User: The target is a muconolactone isomerase domain-containing protein from Archaea.

Target sequence: MATYFGLWKANTSLPPPPTPAEQIKQQEGFDALLRGQLKSGRLREVHAFLEGGAGYFITGDVTEEQAFEELALWSPFVNFELHRTIPFPKASEIVLRALSKRAGKA

Starting nanobody, numbered sequentially: EVQLVESGGGQVETGGSLRLSCQASGSTDSILATAWFRQRPGKEREFVATIFSVNGFATYGSSVKGRFTISRDNAKSTVYLQMNSLKPEDTAVYYCYAYLESGGSWGQGTQVTVSS

The predicted pose of the binder on its target:
């Protein structure tokens, strides 16, 4: 399991629904999905940039399968740039271990 | 917690129609959205349609818009995909997917084959 950082950007190849009433219904659907994901901890944070049409998110600890399933669901509406992350304390521990091996060999 | 069973697949001629069903069982009140995906031979799984539980609003992939209709019957816990004006490129295994707060659930798929 891992935390993922993602950038999302609205899919400009998919036009919005033609009427304001339909656009409201689509937004209500997105809102319900995102609130569910935040409630369950599948998403930790979701933000929109003030310039609009893009933002970022941070997942909770999810499997690769869970991360892929979320991408598949959202793919018609947004494009993603997704990065698997490792917490800094763990990353530092790995680096220190590698450096210690070099020092021992030297 | 949620199980999905697809049905209604089969063989049909170009220009024909089929209706797929996705019947949900278990904790069906926890479903936030239901979607259809398809996997064509040698291709990755692609989005077909979704319907939101909160308001029944439907959205379609560009390749099927105008030809396919997703709908629901809440009393039967069933989501349908009406496929009209079928083309050979619609040949695929069609999967139902239920989006839940805590994860998702896939059906096992149903084969649709459209002959020339």
């Amino acid at each position: 399991m891992a935390t993922y950082f993602g950038l999302w950007k609205a899919n400009t190849s998919l036009p919005p629904p033609p009427t304001p009433a339909e656009q409201i219904k689509q937004q209500e659907g997105f809102d319900a999905l995102l609130r569910g994901q935040l409630k369950s901890g599948r998403l930790r944070e979701v933000h929109a940039f003030l310039e609009g049409g893009a933002g970022y998110f941070i997942t909770g600890d999810v499997t690769e399968e869970q991360a892929f399933e979320e991408l598949a669901l959202w793919s018609p509406f947004v494009n993603f740039e997704l990065h698997r992350t490792i917490p800094f304390p763990k990353a530092s521990e790995i680096v220190l271990r590698a450096l210690s091996k070099r020092a021992g060999k030297a | 917690e949620v199980q999905l069973v697809e049905s209604g697949g089969g063989q049909v001629e170009t220009g024909g129609s089929l209706r797929l069903s996705c019947q949900a069982s278990g904790s069906t009140d926890s479903i936030l959205a239901t979607a259809w995906f398809r996997q064509r031979p040698g291709k990755e799984r692609e989005f077909v349609a979704t319907i939101f539980s909160v308001n029944g609003f439907a959205t379609y992939g560009s390749s099927v818009k105008g030809r396919f209709t997703i709908s629901r019957d809440n009393a039967k816990s069933t989501v349908y995909l009406q496929m009209n004006s079928l083309k050979p490129e619609d040949t695929a295994v069609y999967y139902c997917y239920a989006y839940l707060e805590s994860g998702g659930s896939w059906g096992q798929g149903t084969q649709v084959t459209v002959s020339s």

All structures and binding outcomes here are computed, not measured.

The first mutant changes the binder's CDR2 asparagine 55 to aspartate. The asparagine hydrogen-bonds to target Glu28 and the Lys25 backbone. Is predicted binding stronger or weaker?

Expert: Much weaker, with no reliable docking pose. Aspartate's side chain cannot donate those bonds, and its charge probably repels Glu28.

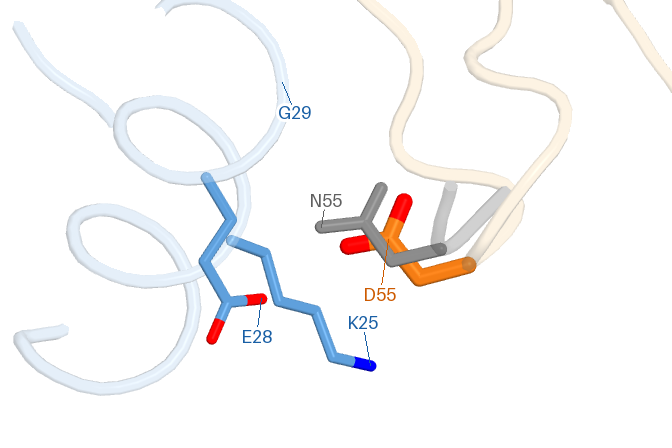
Asparagine 55 to aspartate, overlaid on the earlier pose (old side chain gray, new orange), with target Lys25, Glu28 and Gly29 in blue. Dashes in these pictures mark polar contacts in a single prediction; the text follows the consensus of the predictions, so the two can differ.

User: CDR1 Leu32 rests against target Leu33. Does leucine 32 to glutamine reduce predicted affinity?

Expert: No, it seems steady, so the starting design remains the current lead. Glutamine keeps that contact and bonds to the target's Ala32 backbone, perhaps offsetting a lost salt bridge between binder Glu101 and target Lys39.

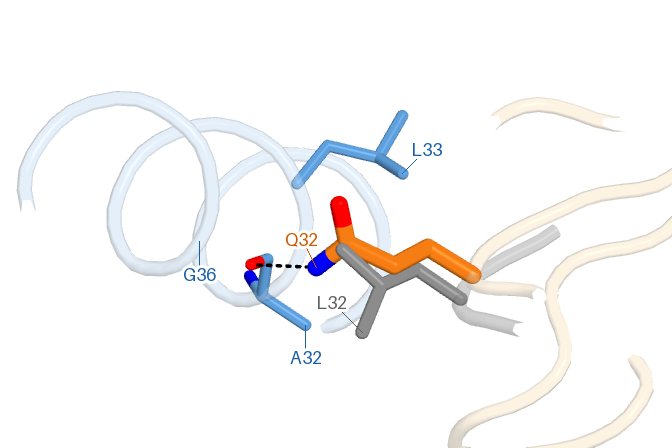
Leucine 32 to glutamine, beside target Ala32 and Leu33.

User: Next come phenylalanine 57 to leucine in CDR2 and glutamate 101 to isoleucine in CDR3. The phenylalanine covers target Pro17, Glu22, Lys25 and Gln26; the glutamate meets target Gly36, Lys39 and Ser40. This mutant and the current lead bind about equally: true or false?

Expert: False; predicted binding is far worse, with no dependable pose. Losing the broad ring, the salt bridge or both could be responsible.

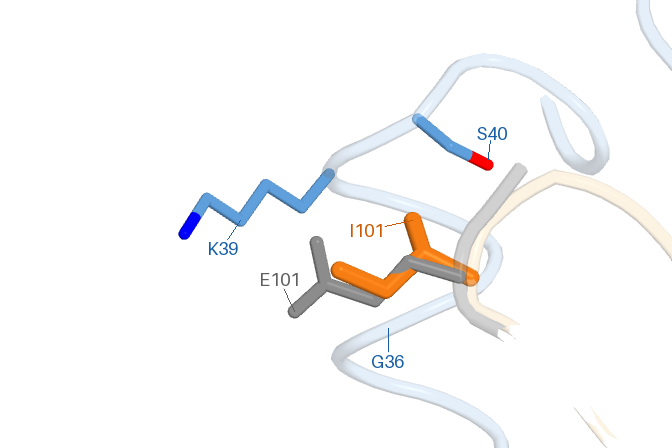
Glutamate 101 to isoleucine, overlaid on the earlier pose, with target Gly36, Lys39 and Ser40.

User: CDR3 Ser102 only grazes target Ser40 and Arg42. With serine 102 to aspartate, is binding stronger or weaker?

Expert: Stronger, by prediction, and this becomes the current lead. Aspartate sits against Ser40 and forms a salt bridge with Arg42, the likely source of the gain. Binder Thr59 also gains a hydrogen bond to target Gln26.

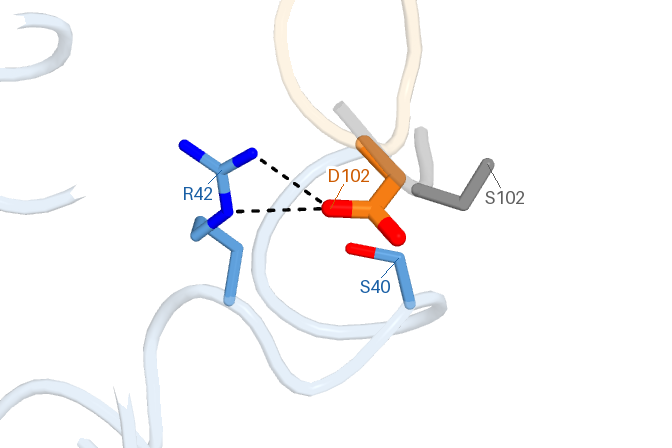
Serine 102 to aspartate, beside target Ser40 and Arg42.

User: CDR2 Thr50 touches target Phe77, and CDR3 Tyr97 touches target Leu73. Does combining threonine 50 to phenylalanine with tyrosine 97 to tryptophan reduce affinity?

Expert: Yes, modelled affinity decreases. Phenylalanine still meets Phe77, while tryptophan leans on target Glu69. The Arg42 salt bridge and hydrogen bonds to target Gln26 and Glu28 disappear, suggesting that the added bulk shifts the binder.

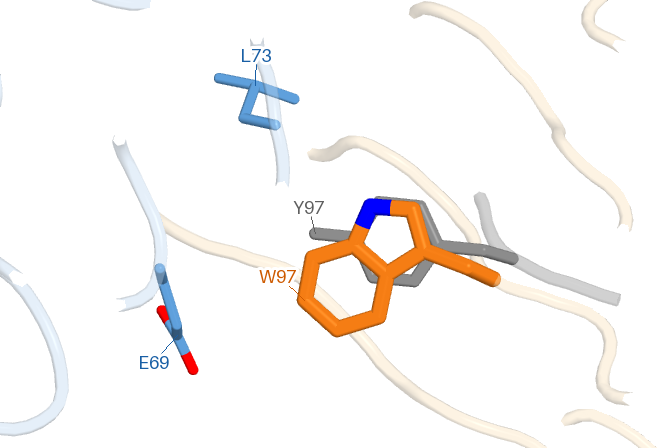
Tyrosine 97 to tryptophan, with target Glu69 and Leu73.

User: In CDR3, take tyrosine 99 to phenylalanine and glycine 103 to alanine. The tyrosine contacts target Leu33 and Leu73, bonding to the latter's backbone; the glycine skims target Arg42, Glu69 and Leu73. Binding matches the current lead: true or false?

Expert: False; it is predicted to be worse. Phenylalanine keeps both leucine contacts without the hydrogen bond, and the salt bridges to target Lys39 and Arg42 vanish. Alanine might distort the loop, but the two effects are not separated.

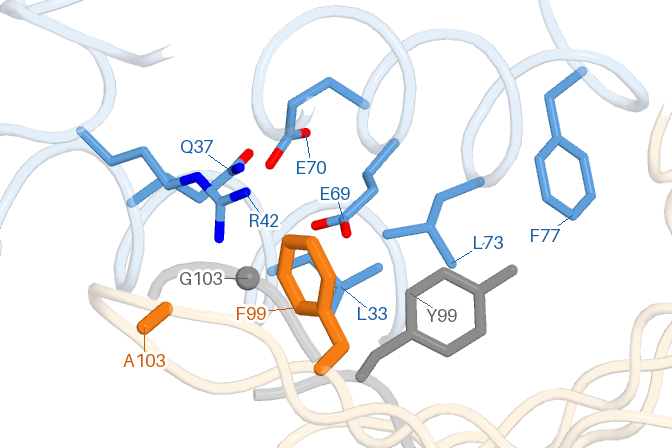
Tyrosine 99 to phenylalanine and glycine 103 to alanine, with target Leu33, Arg42 and Leu73.

User: Now pair phenylalanine 57 to tyrosine with tyrosine 97 to tryptophan. The old rings touch the target's Pro17 patch and Leu73, respectively. Stronger or weaker?

Expert: Neither; predicted binding is about equal, and the current lead stays. Tyrosine covers the same patch, and tryptophan again meets target Glu69. Tryptophan's tolerance here hints that binder Phe50 causes the earlier decline.

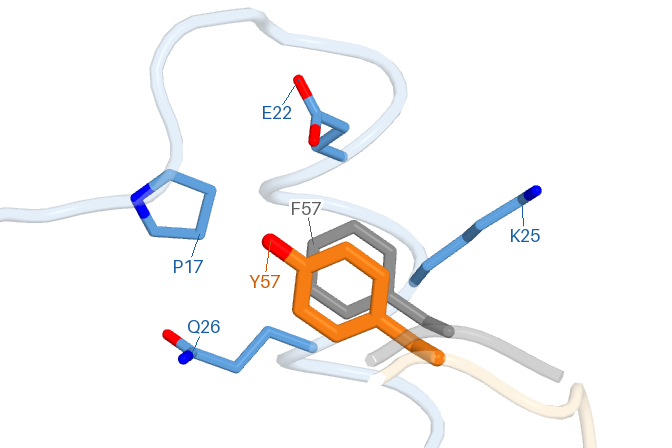
Phenylalanine 57 to tyrosine, with target Pro17, Glu22, Lys25 and Gln26.

User: CDR2 Phe52 lies against target Gln26, Gly29, Phe30 and Leu33, and binder Tyr99 against target Leu33 and Leu73. Does phenylalanine 52 to tyrosine, with tyrosine 99 to phenylalanine, reduce affinity?

Expert: Yes, computed affinity falls sharply. Tyr52 loses the Gln26 contact, and Phe99 lacks the bond to Leu73. A hydroxyl at 52 may fit poorly against this largely nonpolar helix face, though neither mutation is isolated.

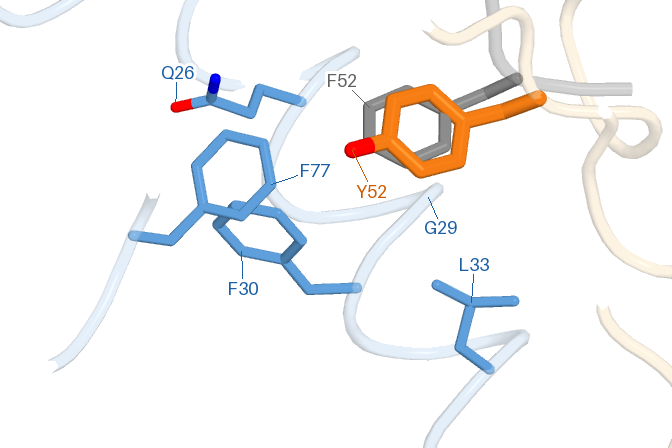
Phenylalanine 52 to tyrosine, with target Gln26, Gly29, Phe30 and Leu33.

User: CDR2 Ala58 has no lasting target contact. Alanine 58 to glycine leaves binding about equal: true or false?

Expert: True, as predicted, so it is not kept. Glycine makes no consistent contact either, which probably explains the indifference.

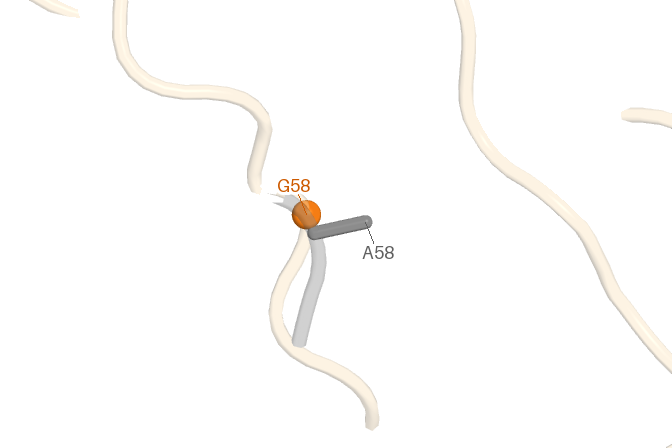
Alanine 58 to glycine, with no target residue close enough to draw.

User: CDR1 Thr28 also lacks a stable contact. Is binding stronger or weaker with threonine 28 to isoleucine?

Expert: Neither; the prediction is about level, and the current lead stands. Isoleucine stays off the interface, and binder Asp102 loses its contact with target Ser40 at no evident cost.

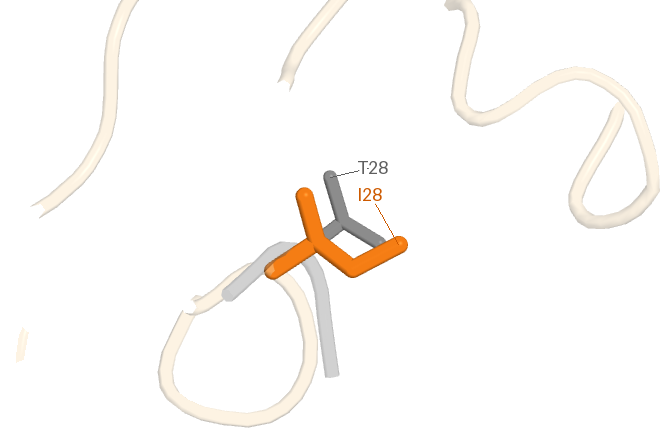
Threonine 28 to isoleucine, with no target residue in drawing range.

User: Consider tyrosine 99 to phenylalanine with glycine 104 to serine, both in CDR3. The tyrosine meets target Leu33 and Leu73, while the glycine brushes target Glu69. Does affinity drop?

Expert: No, predicted affinity rises, and both mutations join Asp102 in the current lead. Serine hydrogen-bonds to Glu69, and phenylalanine contacts target Leu33, Gln37 and Leu73. Binder Tyr97 gains a bond to Glu69's backbone, and Asp102's backbone bonds to target Arg42. Since Phe99 also appears in two poorer mutants, serine's new bond plausibly helps, but its share is untested.

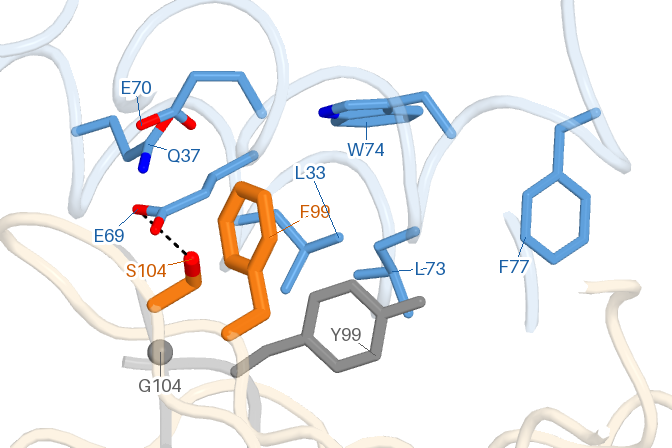
Tyrosine 99 to phenylalanine and glycine 104 to serine, with target Leu33, Gln37, Glu69 and Leu73.

User: Next are alanine 33 to tyrosine in CDR1 and phenylalanine 99 to tyrosine. Both old residues touch target Leu73. This mutant binds like the current lead: true or false?

Expert: False; it is expected to bind far worse. Both tyrosines contact target Leu33 and Leu73, and Tyr33 bonds to Leu73's backbone, but binder Tyr97 loses its bond to target Glu69. Crowding is possible; the contacts alone do not explain so large a drop.

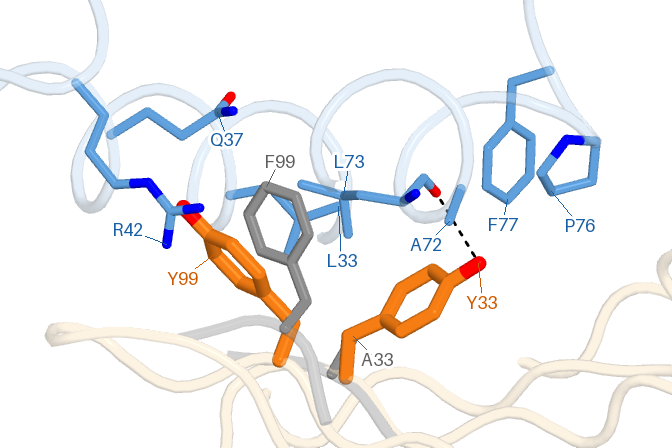
Alanine 33 to tyrosine and phenylalanine 99 to tyrosine, with target Leu33, Gln37 and Leu73.

User: Binder Ser104 hydrogen-bonds to target Glu69. Does serine 104 to leucine make binding stronger or weaker?

Expert: Weaker, in the model. Leucine touches Glu69 without bonding, and binder Tyr97 loses its hold on target Glu69, Ala72 and Leu73. A small hydrogen-bond donor apparently suits this acidic spot better.

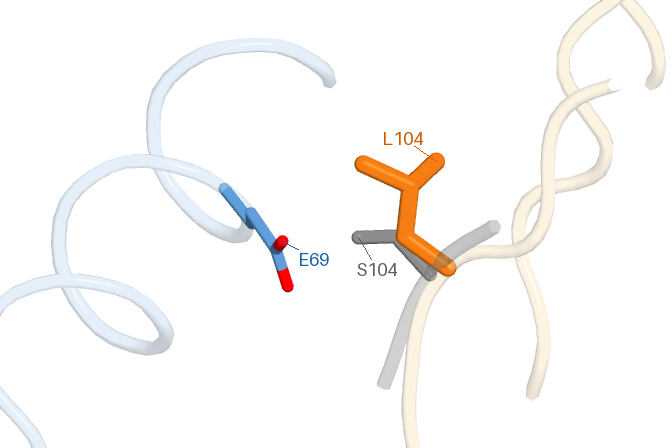
Serine 104 to leucine, beside target Glu69.

User: Binder Gly103 now lightly touches target Gln37, Arg42 and Glu70. Does glycine 103 to leucine reduce affinity?

Expert: Yes, predicted affinity drops steeply. Leucine only grazes target Arg42, Gln66 and Glu69. Together with the alanine-containing mutant, this suggests the loop needs glycine's small size or backbone freedom.

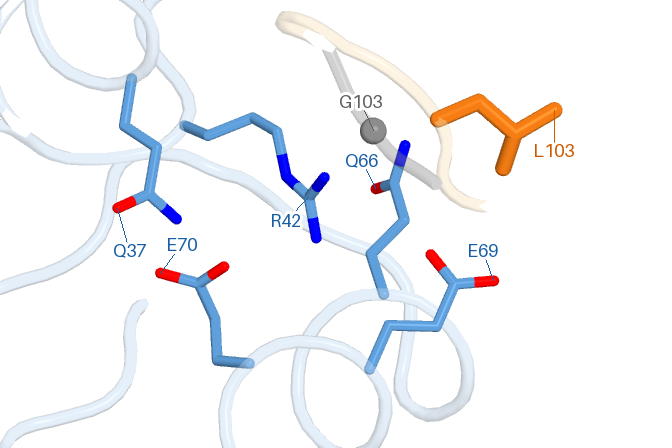
Glycine 103 to leucine, with target Arg42, Gln66 and Glu69.

User: Binder Leu32 contacts target Leu33. Leucine 32 to phenylalanine leaves binding about equal: true or false?

Expert: False; modelled binding is far worse, and no convincing pose emerges. The rigid ring may be too bulky beside the target helix.

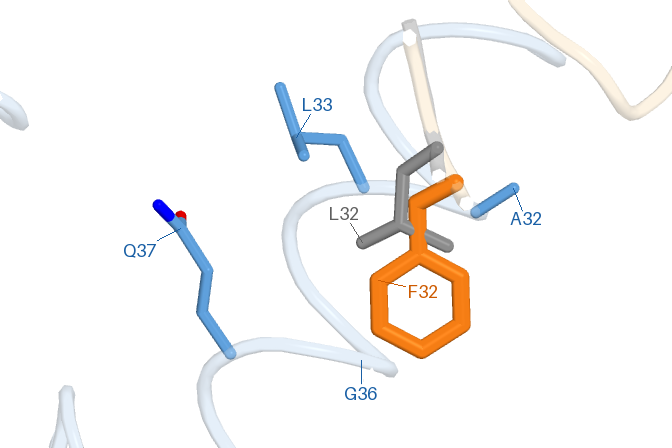
Leucine 32 to phenylalanine, with target Ala32, Leu33 and Gly36.

User: CDR2 Val54 sits on target Ala32. With valine 54 to isoleucine, is binding stronger or weaker?

Expert: Neither; it is predicted to be about equal, so valine stays. Isoleucine makes the same contact, and its extra carbon apparently adds little.

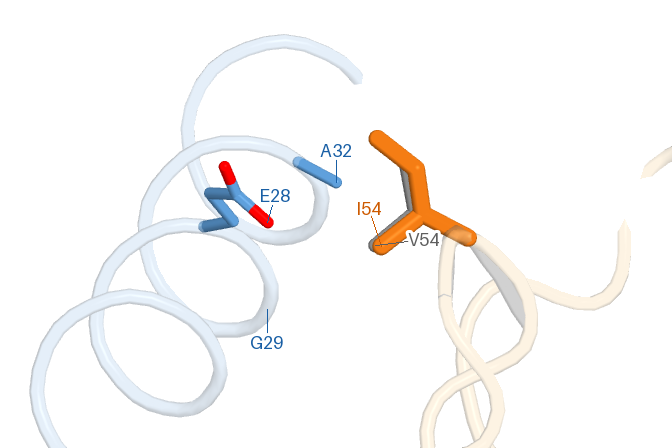
Valine 54 to isoleucine, with target Glu28, Gly29 and Ala32.

User: Binder Tyr97 bonds to the target's Glu69 backbone and lies against its Ala72 and Leu73. Does tyrosine 97 to glutamate lower affinity?

Expert: Yes, computed affinity falls greatly, leaving no trustworthy pose. The likely causes are lost aromatic packing and a negative charge near Glu69.

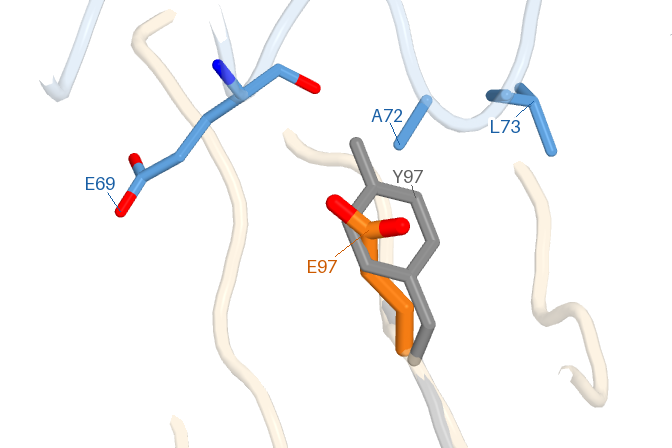
Tyrosine 97 to glutamate, overlaid on the earlier pose, with target Glu69, Ala72 and Leu73.

User: Take leucine 32 to serine with phenylalanine 52 to isoleucine. Both old residues touch target Leu33, and the ring also meets target Gln26, Gly29 and Phe30. Binding matches the current lead: true or false?

Expert: False; predicted binding is far worse, and the binder's placement is uncertain. Shrinking both side chains probably strips packing from this helix, though either could dominate.

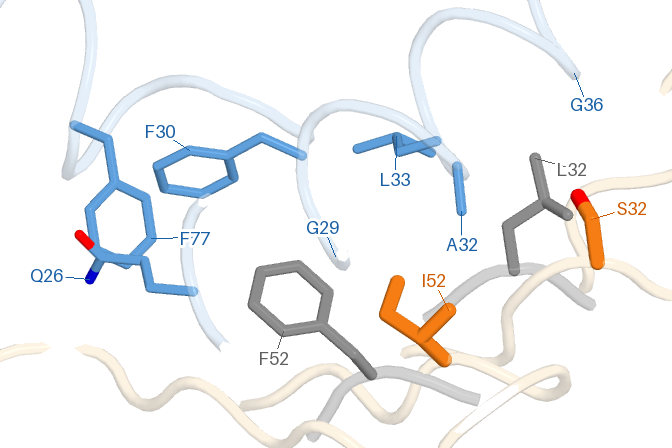
Leucine 32 to serine and phenylalanine 52 to isoleucine, with target Gly29, Phe30 and Leu33.

User: What about leucine 32 to tyrosine, at that same contact with target Leu33: stronger or weaker?

Expert: Much weaker, by prediction, with no settled pose. As with phenylalanine, an aromatic ring seems too large where leucine and flexible glutamine fit.

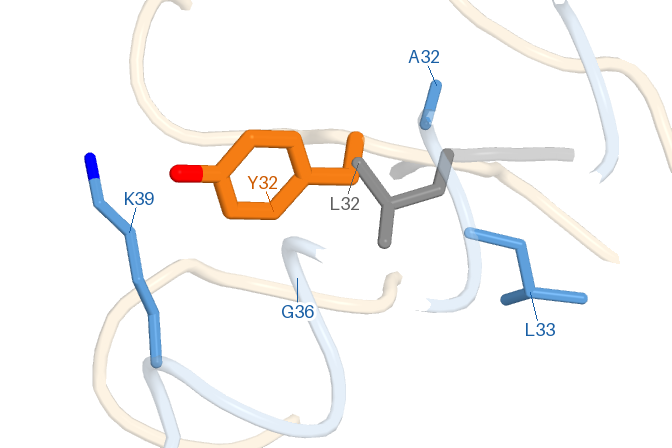
Leucine 32 to tyrosine, with target Ala32, Leu33, Gly36 and Lys39.

User: Which design is best overall, and what does this target want?

Expert: The best carries tyrosine 99 to phenylalanine, serine 102 to aspartate and glycine 104 to serine. It is predicted to bind far better than the start, with a confidently modelled interface.

Final sequence: EVQLVESGGGQVETGGSLRLSCQASGSTDSILATAWFRQRPGKEREFVATIFSVNGFATYGSSVKGRFTISRDNAKSTVYLQMNSLKPEDTAVYYCYAFLEDGSSWGQGTQVTVSS

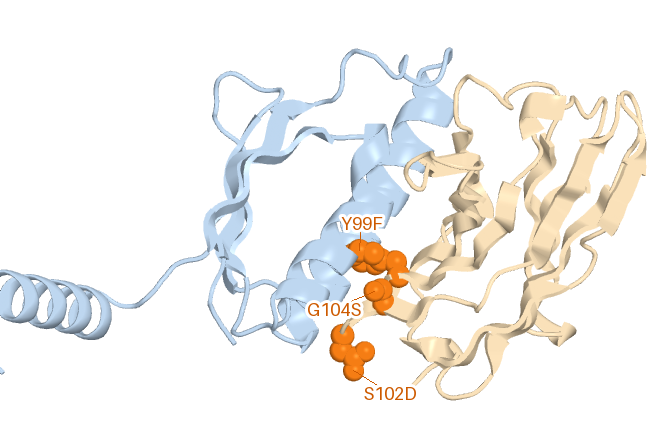
The final complex, with the target pale blue, the binder pale orange and the changed side chains as orange spheres.

The predictions favor aromatic rings at binder positions 52, 57, 97 and 99, spread over the target helices bearing Leu33 and Leu73. Framework Phe37, Phe47 and Trp106 extend that packing across target Ala72 and Pro76.

Around this core, they favor matched polar partners: binder Asn55 for target Lys25 and Glu28, binder Ser104 for target Glu69, and binder Asp102 for target Arg42, although the final model shows a backbone hydrogen bond there instead of the salt bridge. Binder position 32 suits a medium, nonaromatic side chain, and 103 suits glycine.

They disfavor acidic residues at binder positions 55 and 97, which face target glutamates, as well as rings at 32 and leucine at 103 or 104. Adding rings at 33 or 50, replacing Phe52 and removing the ring at 57 also look risky, but that evidence comes only from paired mutations.